# Mutating a minibinder against a PRELI/MSF1 domain-containing protein

The target is a PRELI/MSF1 domain-containing protein from Arthrodermataceae.

Target sequence: MKVFESTCTFDYSWDEVSTANWRKYCPWNEKSTHVVAVDVLSHDINPESGILRTERLITCNQSAPQWILKLFGGSSTSHVYEVSYVDPRSKKVTMCSTNLSWANVLKVREVVTYQPSSSMPGSKTDFRQEAQITAMCSGWQKIKNKIEDVSVETFSQNAKKGREGFESVLEMSRRVFLEHKKEMEAQRAHQ

Starting binder sequence: DEEKEFLKFILKEFKEFLKFFEEIFERYKSSPNNNPSVPEKFESIYSLVQKNYNKYLKEYKELQ

A model of the two together, with the target as the first chain:
């Protein structure tokens, strides 16, 4: 098993980040040509805590690494299971995902969190991402290690692109949010 | 020994995954307005994982 870990800070408030993340449904969305379906399996608000829990089945078109496709033949689809928690009281978004397809070759478990920045909680949001990558082959420790190393590198590159794509969504969402706020303030000022 | 410990780890992971997958599918079945393609996706994934679990279980028993 290999662990990937990444942190960054977005120059956007938690309200902006949680709203943009809600529209997106999936951290893989910057690779939008690969996501072909998002099925909401459940969507529940805990009445005592106010925590919003959403389960999703995400279908991707040929998103498996090329070496996996060569090992097992072509597959046109892969599936990811995601659970998200939006806690408005603590201002925390937690997203837990795991691949369902190709789990007999490579298991990927991911946790992403968004929280207000400790330094500037009103205007910045801290991002944390951790992934556990496990090769599911037996008896071939050297091959297992190589598979895990290649997969961690691939995940790291995709995670960087994912953050850049999400930043673009945040920029668009801020523009829309500011226009809506200006409209509401104009209405109140009108009387 | 290393092979046996690796198979023990993999079997634990597959067993936990199968249980987790069954819990998700049961919750989904109790939800209204299910997408008809979702049960097909779940059945396909479950069958593959179950088949591989049984394969590794056989390999583990043969090392005893």

Nothing here is measured: every structure and every effect on binding is a model's prediction.

## R27H + I45V

Is the R27H + I45V mutant predicted to bind the target more tightly than the starting binder?

Result: No, predicted binding is weaker.

Binder position 27, in helix 1, trades a long cation for a mostly neutral ring, while position 45, in helix 2, loses a methyl group. Neither design docks convincingly, so contacts cannot explain the difference. The starting binder remains the running best.

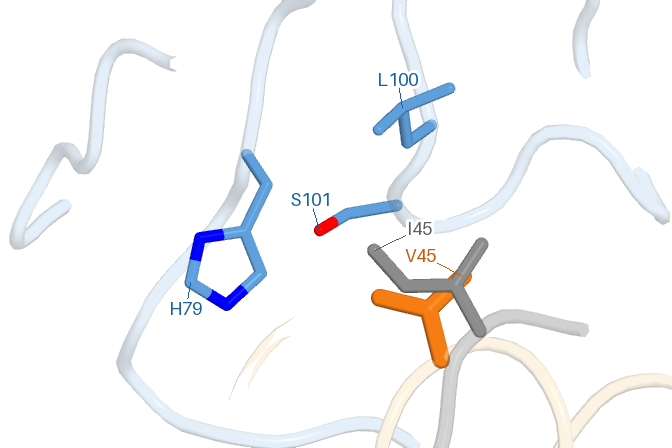
I45V near target H79, L100 and S101, with the old side chain gray, the new one orange and the target's residues blue. Throughout, dashed lines are the polar contacts of just the one model drawn; the discussion ignores those that don't recur across predictions.

## I24G + R27M

Should we expect I24G + R27M to leave binding intact, or change it?

Result: Change it, for the worse, in the prediction.

Both mutations fall in helix 1. Glycine removes a hydrophobic side chain and tends to loosen helices, and methionine removes a charge. With the binder's placement still uncertain, neither can be blamed, and both are dropped.

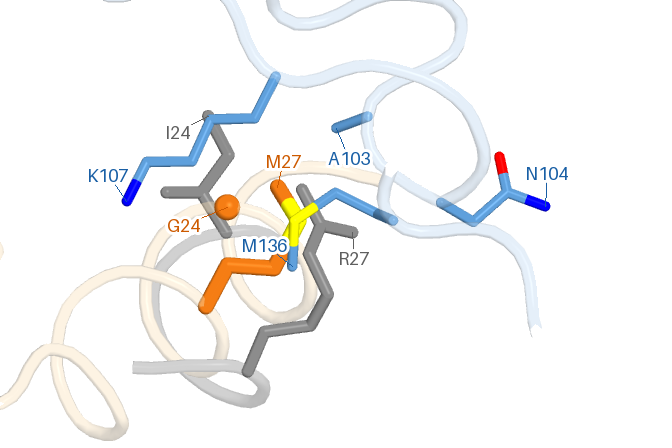
I24G + R27M near target A103, N104, K107 and M136, with the old binder overlaid on the new pose.

## F6L + K41N

Does F6L + K41N enhance predicted binding?

Result: No, it reduces it.

Binder position 6, early in helix 1, stays hydrophobic but shrinks, and position 41, in helix 2, loses its positive charge. Again there is no reliable complex to interpret, so the starting binder stands.

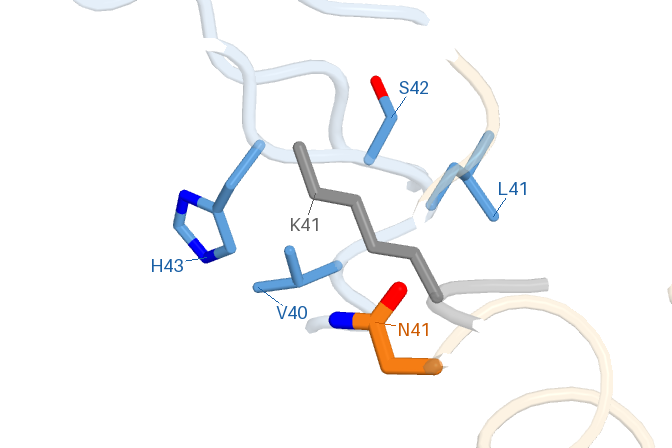
K41N near target V40, L41, S42 and H43, with the old binder superimposed on the new pose.

## F6E + R27K

Is the F6E + R27K mutant expected to bind more tightly than the running best?

Result: Yes, predicted binding is far tighter.

The binder now settles into a well-defined position, with these residues near opposite ends of helix 1. E6 rests against and hydrogen-bonds to target S138, in a loop, and forms a salt bridge with target K144, in a helix. Phenylalanine could make neither polar interaction.

Binder K27 lies against target strand residues L41 and E55 and pairs with the charge of E55, despite the like charge of target R53 nearby. Both new side chains plausibly suit their polar surroundings, but we cannot divide the credit. This mutant becomes the running best.

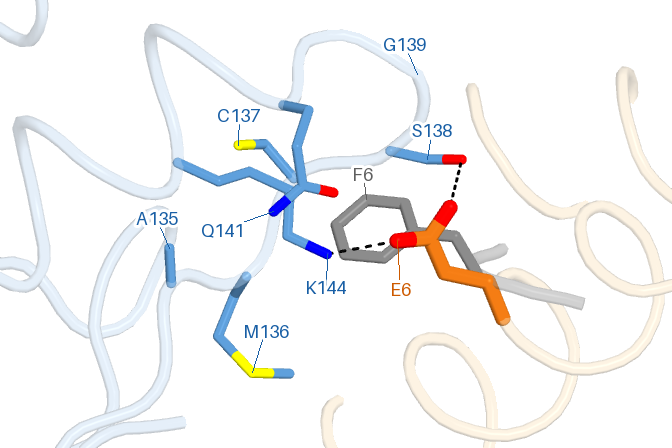
F6E beside target residues A135 to G139, Q141 and K144.

## Y28R + V49Q

Should we expect Y28R + V49Q to preserve binding, or alter it?

Result: Alter it, much for the worse, according to the model.

In the running best, Y28 of helix 1 covers target strand residues D39, L41 and L57, while V49 of helix 2 touches target loop residues A103 and N104. The mutant no longer has a dependable docking position. Arginine might seem a good partner for D39, but it gives up a ring suited to two leucines, and glutamine puts an amide against alanine. Either loss of nonpolar packing could be responsible. Both mutations are discarded.

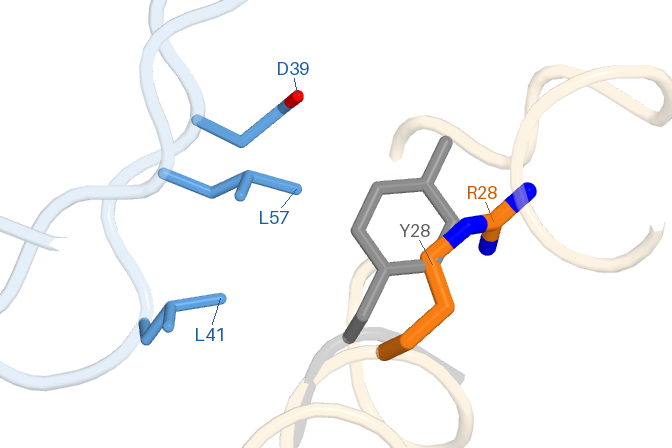
Y28R near target D39, L41 and L57, with the mutant overlaid on the earlier design's pose.

## E6G + L7F

Does E6G + L7F strengthen predicted binding?

Result: No, it greatly reduces it.

In helix 1, G6 only grazes target S138, forfeiting the hydrogen bond and the salt bridge to target K144. F7 meets S138 more fully than leucine did. Farther away, binder F42 gains target L100, but binder Y28 and V38 lose target L57 and H79, respectively. The lost polar contacts, glycine's flexibility or the added bulk could each unsettle the fit. Neither mutation is kept.

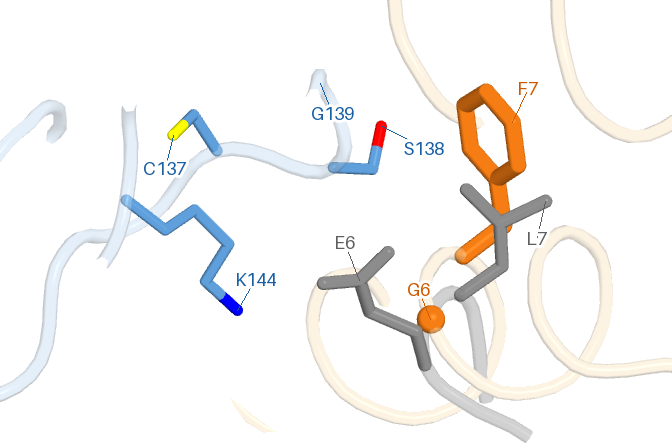
E6G + L7F beside target C137, S138, G139 and K144.

## I24V

Is the I24V mutant predicted to bind more tightly than the running best?

Result: Yes, the model has it binding more tightly.

I24, in helix 1, touches target Y81, on a strand, and L100, in a loop. Valine, one methyl group smaller, keeps only Y81. Losing a contact does not itself explain a gain, though a smaller hydrophobic side chain may let its neighbors settle more comfortably. I24V joins the running best.

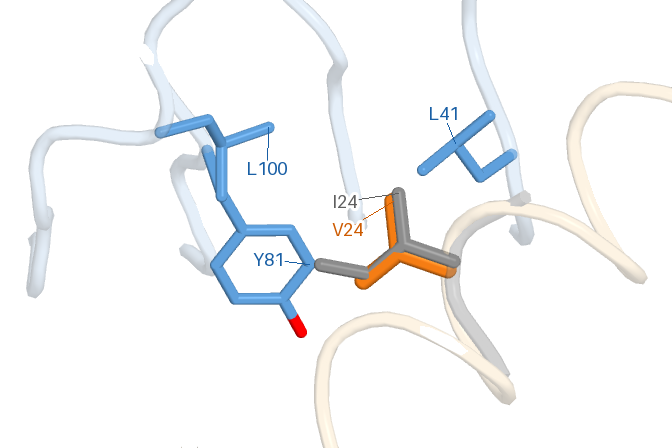
I24V with target L41, Y81 and L100.

## F17L

Should we expect F17L to leave binding as it is, or change it?

Result: Change it, with a large predicted loss.

F17, midway along helix 1, spans target loop residues L100 and A103. Leucine reaches only A103. Binder I10 and I45 also lose their packing with target S138 and S101, respectively, although binder F42 picks up L100. Because this mutation comes alone, we can infer that being hydrophobic is not enough here: the ring's reach and shape probably matter. F17 stays.

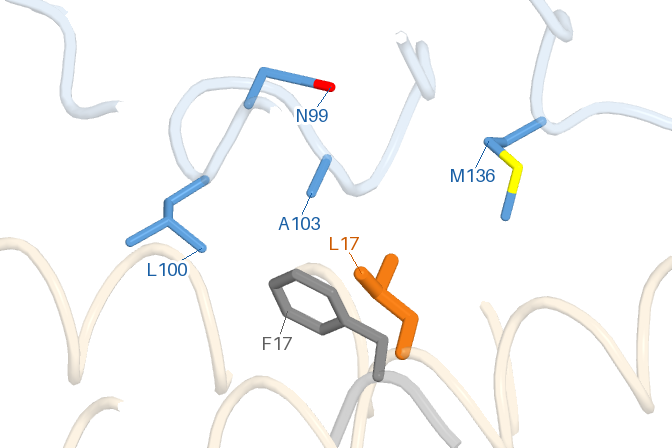
F17L with target N99, L100, A103 and M136.

## F20Y

Does F20Y enhance binding in the model?

Result: No, predicted binding falls sharply.

F20, in helix 1, nestles against target Y81, T98 and L100. Tyrosine adds just a hydroxyl, yet the mutant cannot be placed on the target with confidence. The likely reason is a snug site with no room, or no hydrogen-bond partner, for that group. F20 is retained.

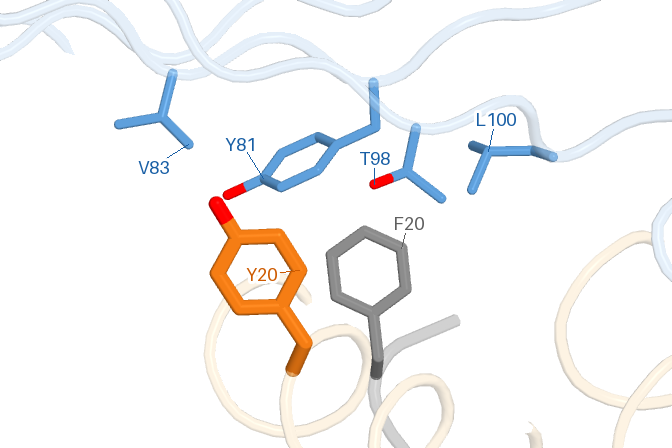
F20Y with target Y81, V83, T98 and L100.

## I10L + K41D

Is the I10L + K41D mutant expected to bind more tightly than the running best?

Result: Yes, predicted binding is tighter.

In helix 1, L10 covers the same target loop residues as isoleucine: M136, C137 and S138. In helix 2, K41 only brushes target S75, T77 and H79, whereas D41 hydrogen-bonds to T77 and H79 and sits against the histidine. A short carboxylate is well suited to accepting bonds from such side chains.

Binder N35 also gains a hydrogen bond to target T59, and binder V38 and F42 gain target L57 and L100, respectively. A salt bridge from binder E13 to target R109 disappears. The contacts point toward D41, but it is not tested alone. Both mutations enter the running best.

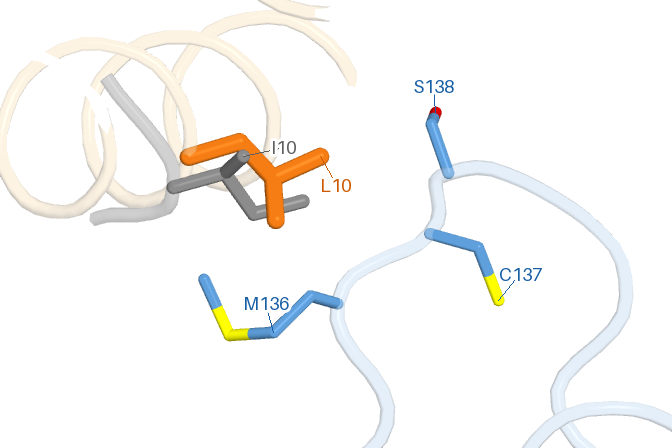
I10L against target M136, C137 and S138.

## V38W + I45Y

Should we expect V38W + I45Y to leave binding intact, or change it?

Result: Change it, for the worse, the model predicts.

Both helix 2 residues grow. W38 keeps valine's contact with target L57 and adds target H79. Y45 keeps isoleucine's contacts with target L100 and S101, leans on H79, and hydrogen-bonds to H79 and S101. Meanwhile, binder D41 loses its bond to H79. Two large rings may crowd that histidine, so extra contacts need not mean a better fit. The pair is set aside.

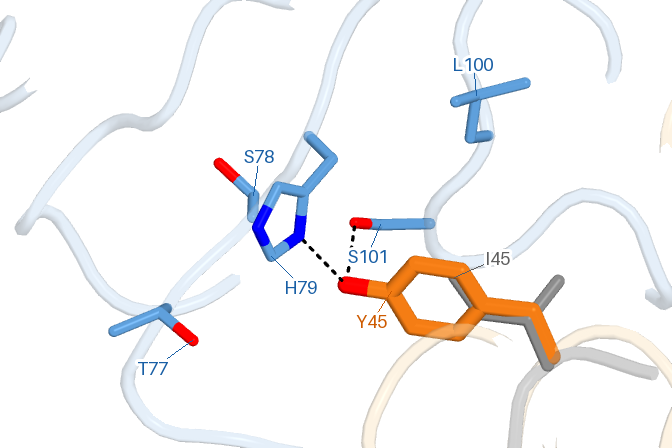
I45Y with target T77, S78, H79, L100 and S101.

## F14L + F17E

Does F14L + F17E improve predicted binding?

Result: No, it weakens it greatly.

In helix 1, F14 touches target N104 and M136, but leucine keeps only M136. E17 gives up target L100, keeps A103 and forms a salt bridge with target K107, while binder E13 switches from K107 to target R109. Binder N35 and D41 lose their bonds to target T59 and T77, respectively.

The new salt bridge largely replaces an existing one. As with F17L, losing the ring over L100 is a plausible cost, though F14L may contribute. Both phenylalanines remain.

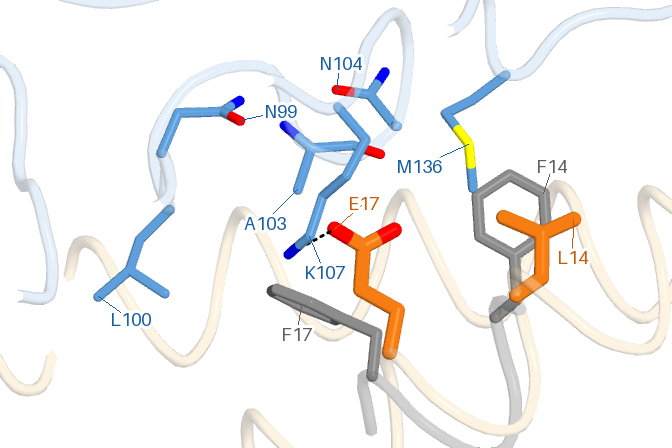
F14L + F17E with target N99, L100, A103, N104, K107 and M136.

## F14Y + F42P

Is the F14Y + F42P mutant predicted to bind more tightly than the running best?

Result: No, predicted binding is far weaker.

The docking becomes uncertain. Y14 adds a hydroxyl where helix 1 meets target N104 and M136. P42 removes a ring that spans target L57, H79 and L100, and proline, lacking a backbone NH, may distort helix 2. It is the more obvious suspect, but the pair cannot be separated, and neither is adopted.

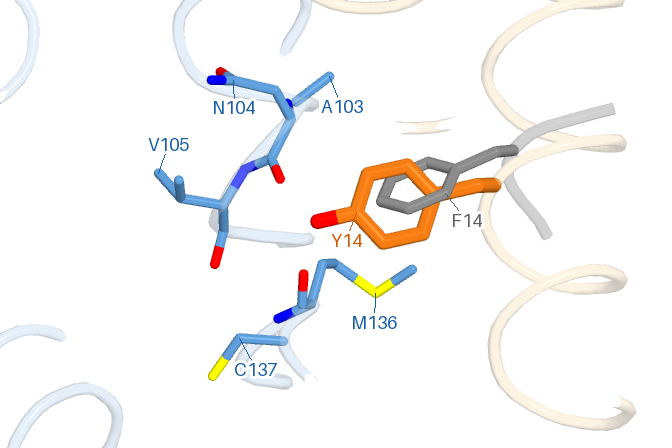
F14Y near target A103, N104, V105, M136 and C137, with the mutant placed on the earlier design's pose.

## E6T

Should we expect E6T to preserve binding, or alter it?

Result: Preserve it, with predicted binding essentially unchanged.

Threonine, early in helix 1, still rests on target S138, but makes neither glutamate's hydrogen bond to it nor the salt bridge to target K144. Those interactions therefore appear dispensable, which cautions against crediting them for the gain from F6E + R27K. With no clear advantage to switching, E6 stays.

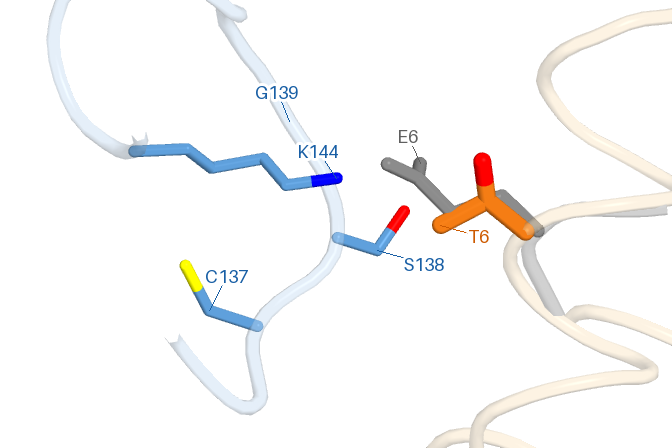
E6T beside target C137, S138, G139 and K144.

## E6R + F21Y

Does E6R + F21Y enhance predicted binding?

Result: No, it reduces it substantially.

In helix 1, R6 leaves target S138 and hydrogen-bonds to the backbone of target A135 and C137, but puts its positive charge against target K144. Y21 touches target L100 as phenylalanine did, now carrying a hydroxyl. Binder L10 loses target C137, and binder F42 loses L100 as binder F20 gains it. Charge repulsion or a poorly accommodated hydroxyl could explain the decline. The running best is unchanged.

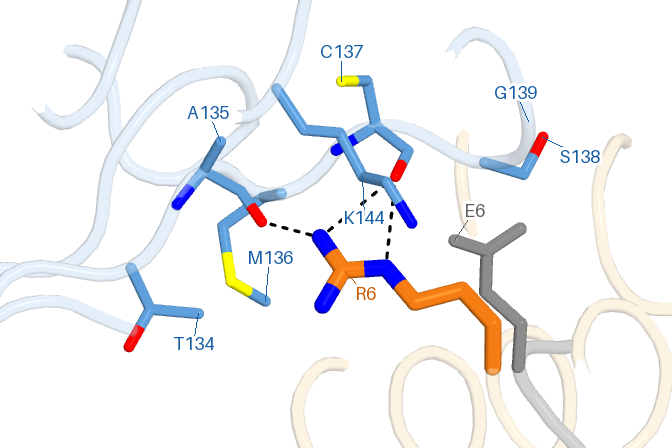
E6R with target residues T134 to G139 and K144.

## E6N + F20M

Is the E6N + F20M mutant expected to bind more tightly than the running best?

Result: No, predicted binding is weaker.

In helix 1, N6 hydrogen-bonds to target K144 in place of the salt bridge and leaves target S138. Binder Y56 also loses its bond to the S138 backbone. M20 keeps target Y81 and T98, but a flexible chain may fill that site less well than a flat ring. Since threonine is tolerated at position 6, lost charge alone is an unlikely explanation. Neither mutation is carried forward.

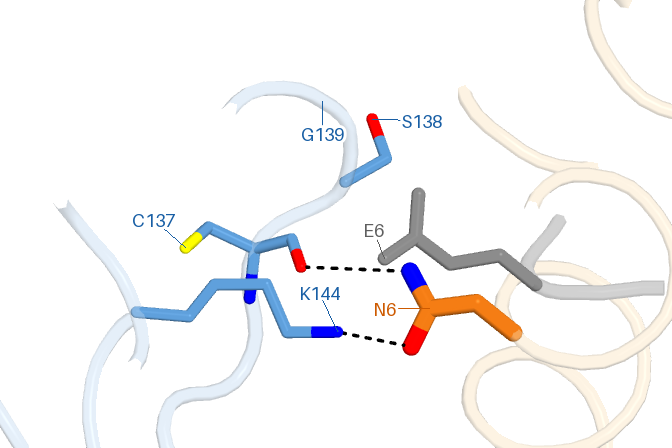
E6N beside target C137, S138, G139 and K144.

## L10I + L48F

Should we expect L10I + L48F to leave binding intact, or change it?

Result: Leave it intact, as far as the model can tell.

I10, in helix 1, touches target M136, C137 and S138 just as leucine does, and F48, in helix 2, keeps the contact with target N104. Binder L7 gains packing with S138. Both positions seem tolerant, unless their effects cancel. This fits the idea that K41D drives the earlier gain, without proving it. The running best stands.

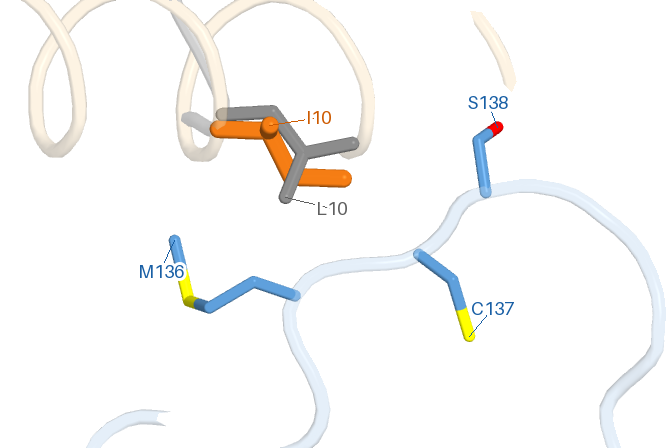
L10I against target M136, C137 and S138.

## What this target wants from a binder

The best design overall carries F6E + I10L + I24V + R27K + K41D. It is predicted to bind far better than the starting binder, with a confidently modelled interface.

Final binder sequence: DEEKEELKFLLKEFKEFLKFFEEVFEKYKSSPNNNPSVPEDFESIYSLVQKNYNKYLKEYKELQ

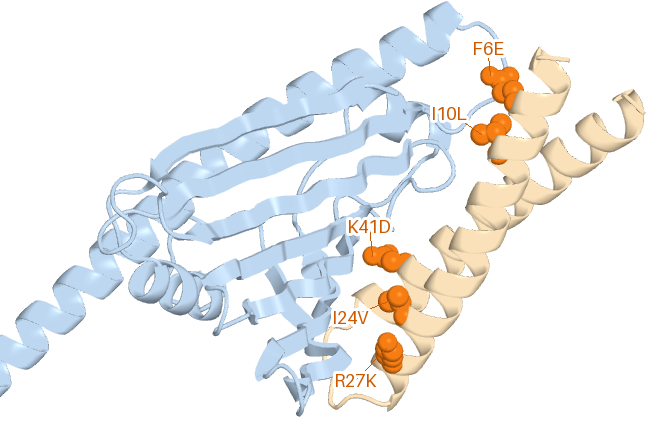
The whole final complex, with the target pale blue, the binder pale orange and side chains that differ from the start as orange spheres.

The predictions favor a hydrophobic center over target Y81, T98, L100 and A103. Phenylalanine at binder positions 17 and 20 has the clearest support, from single mutations, and valine is preferred to isoleucine at 24. Binder F14, F21, Y28, F42 and V49 extend this surface and look worth keeping, though they are changed only in pairs. Either leucine or isoleucine at binder position 10 suits the target loop from M136 to S138.

Around the edges, the predictions favor polar partners: binder D41 for target T77 and H79, binder K27 for target E55, and glutamate or threonine at binder position 6, against target S138.

They argue against shrinking F17 or adding a hydroxyl to F20. Less certainly, they disfavor glycine or proline within the helices, a positive charge beside target K144, and large rings at both binder positions 38 and 45, where added contacts come with weaker predicted binding.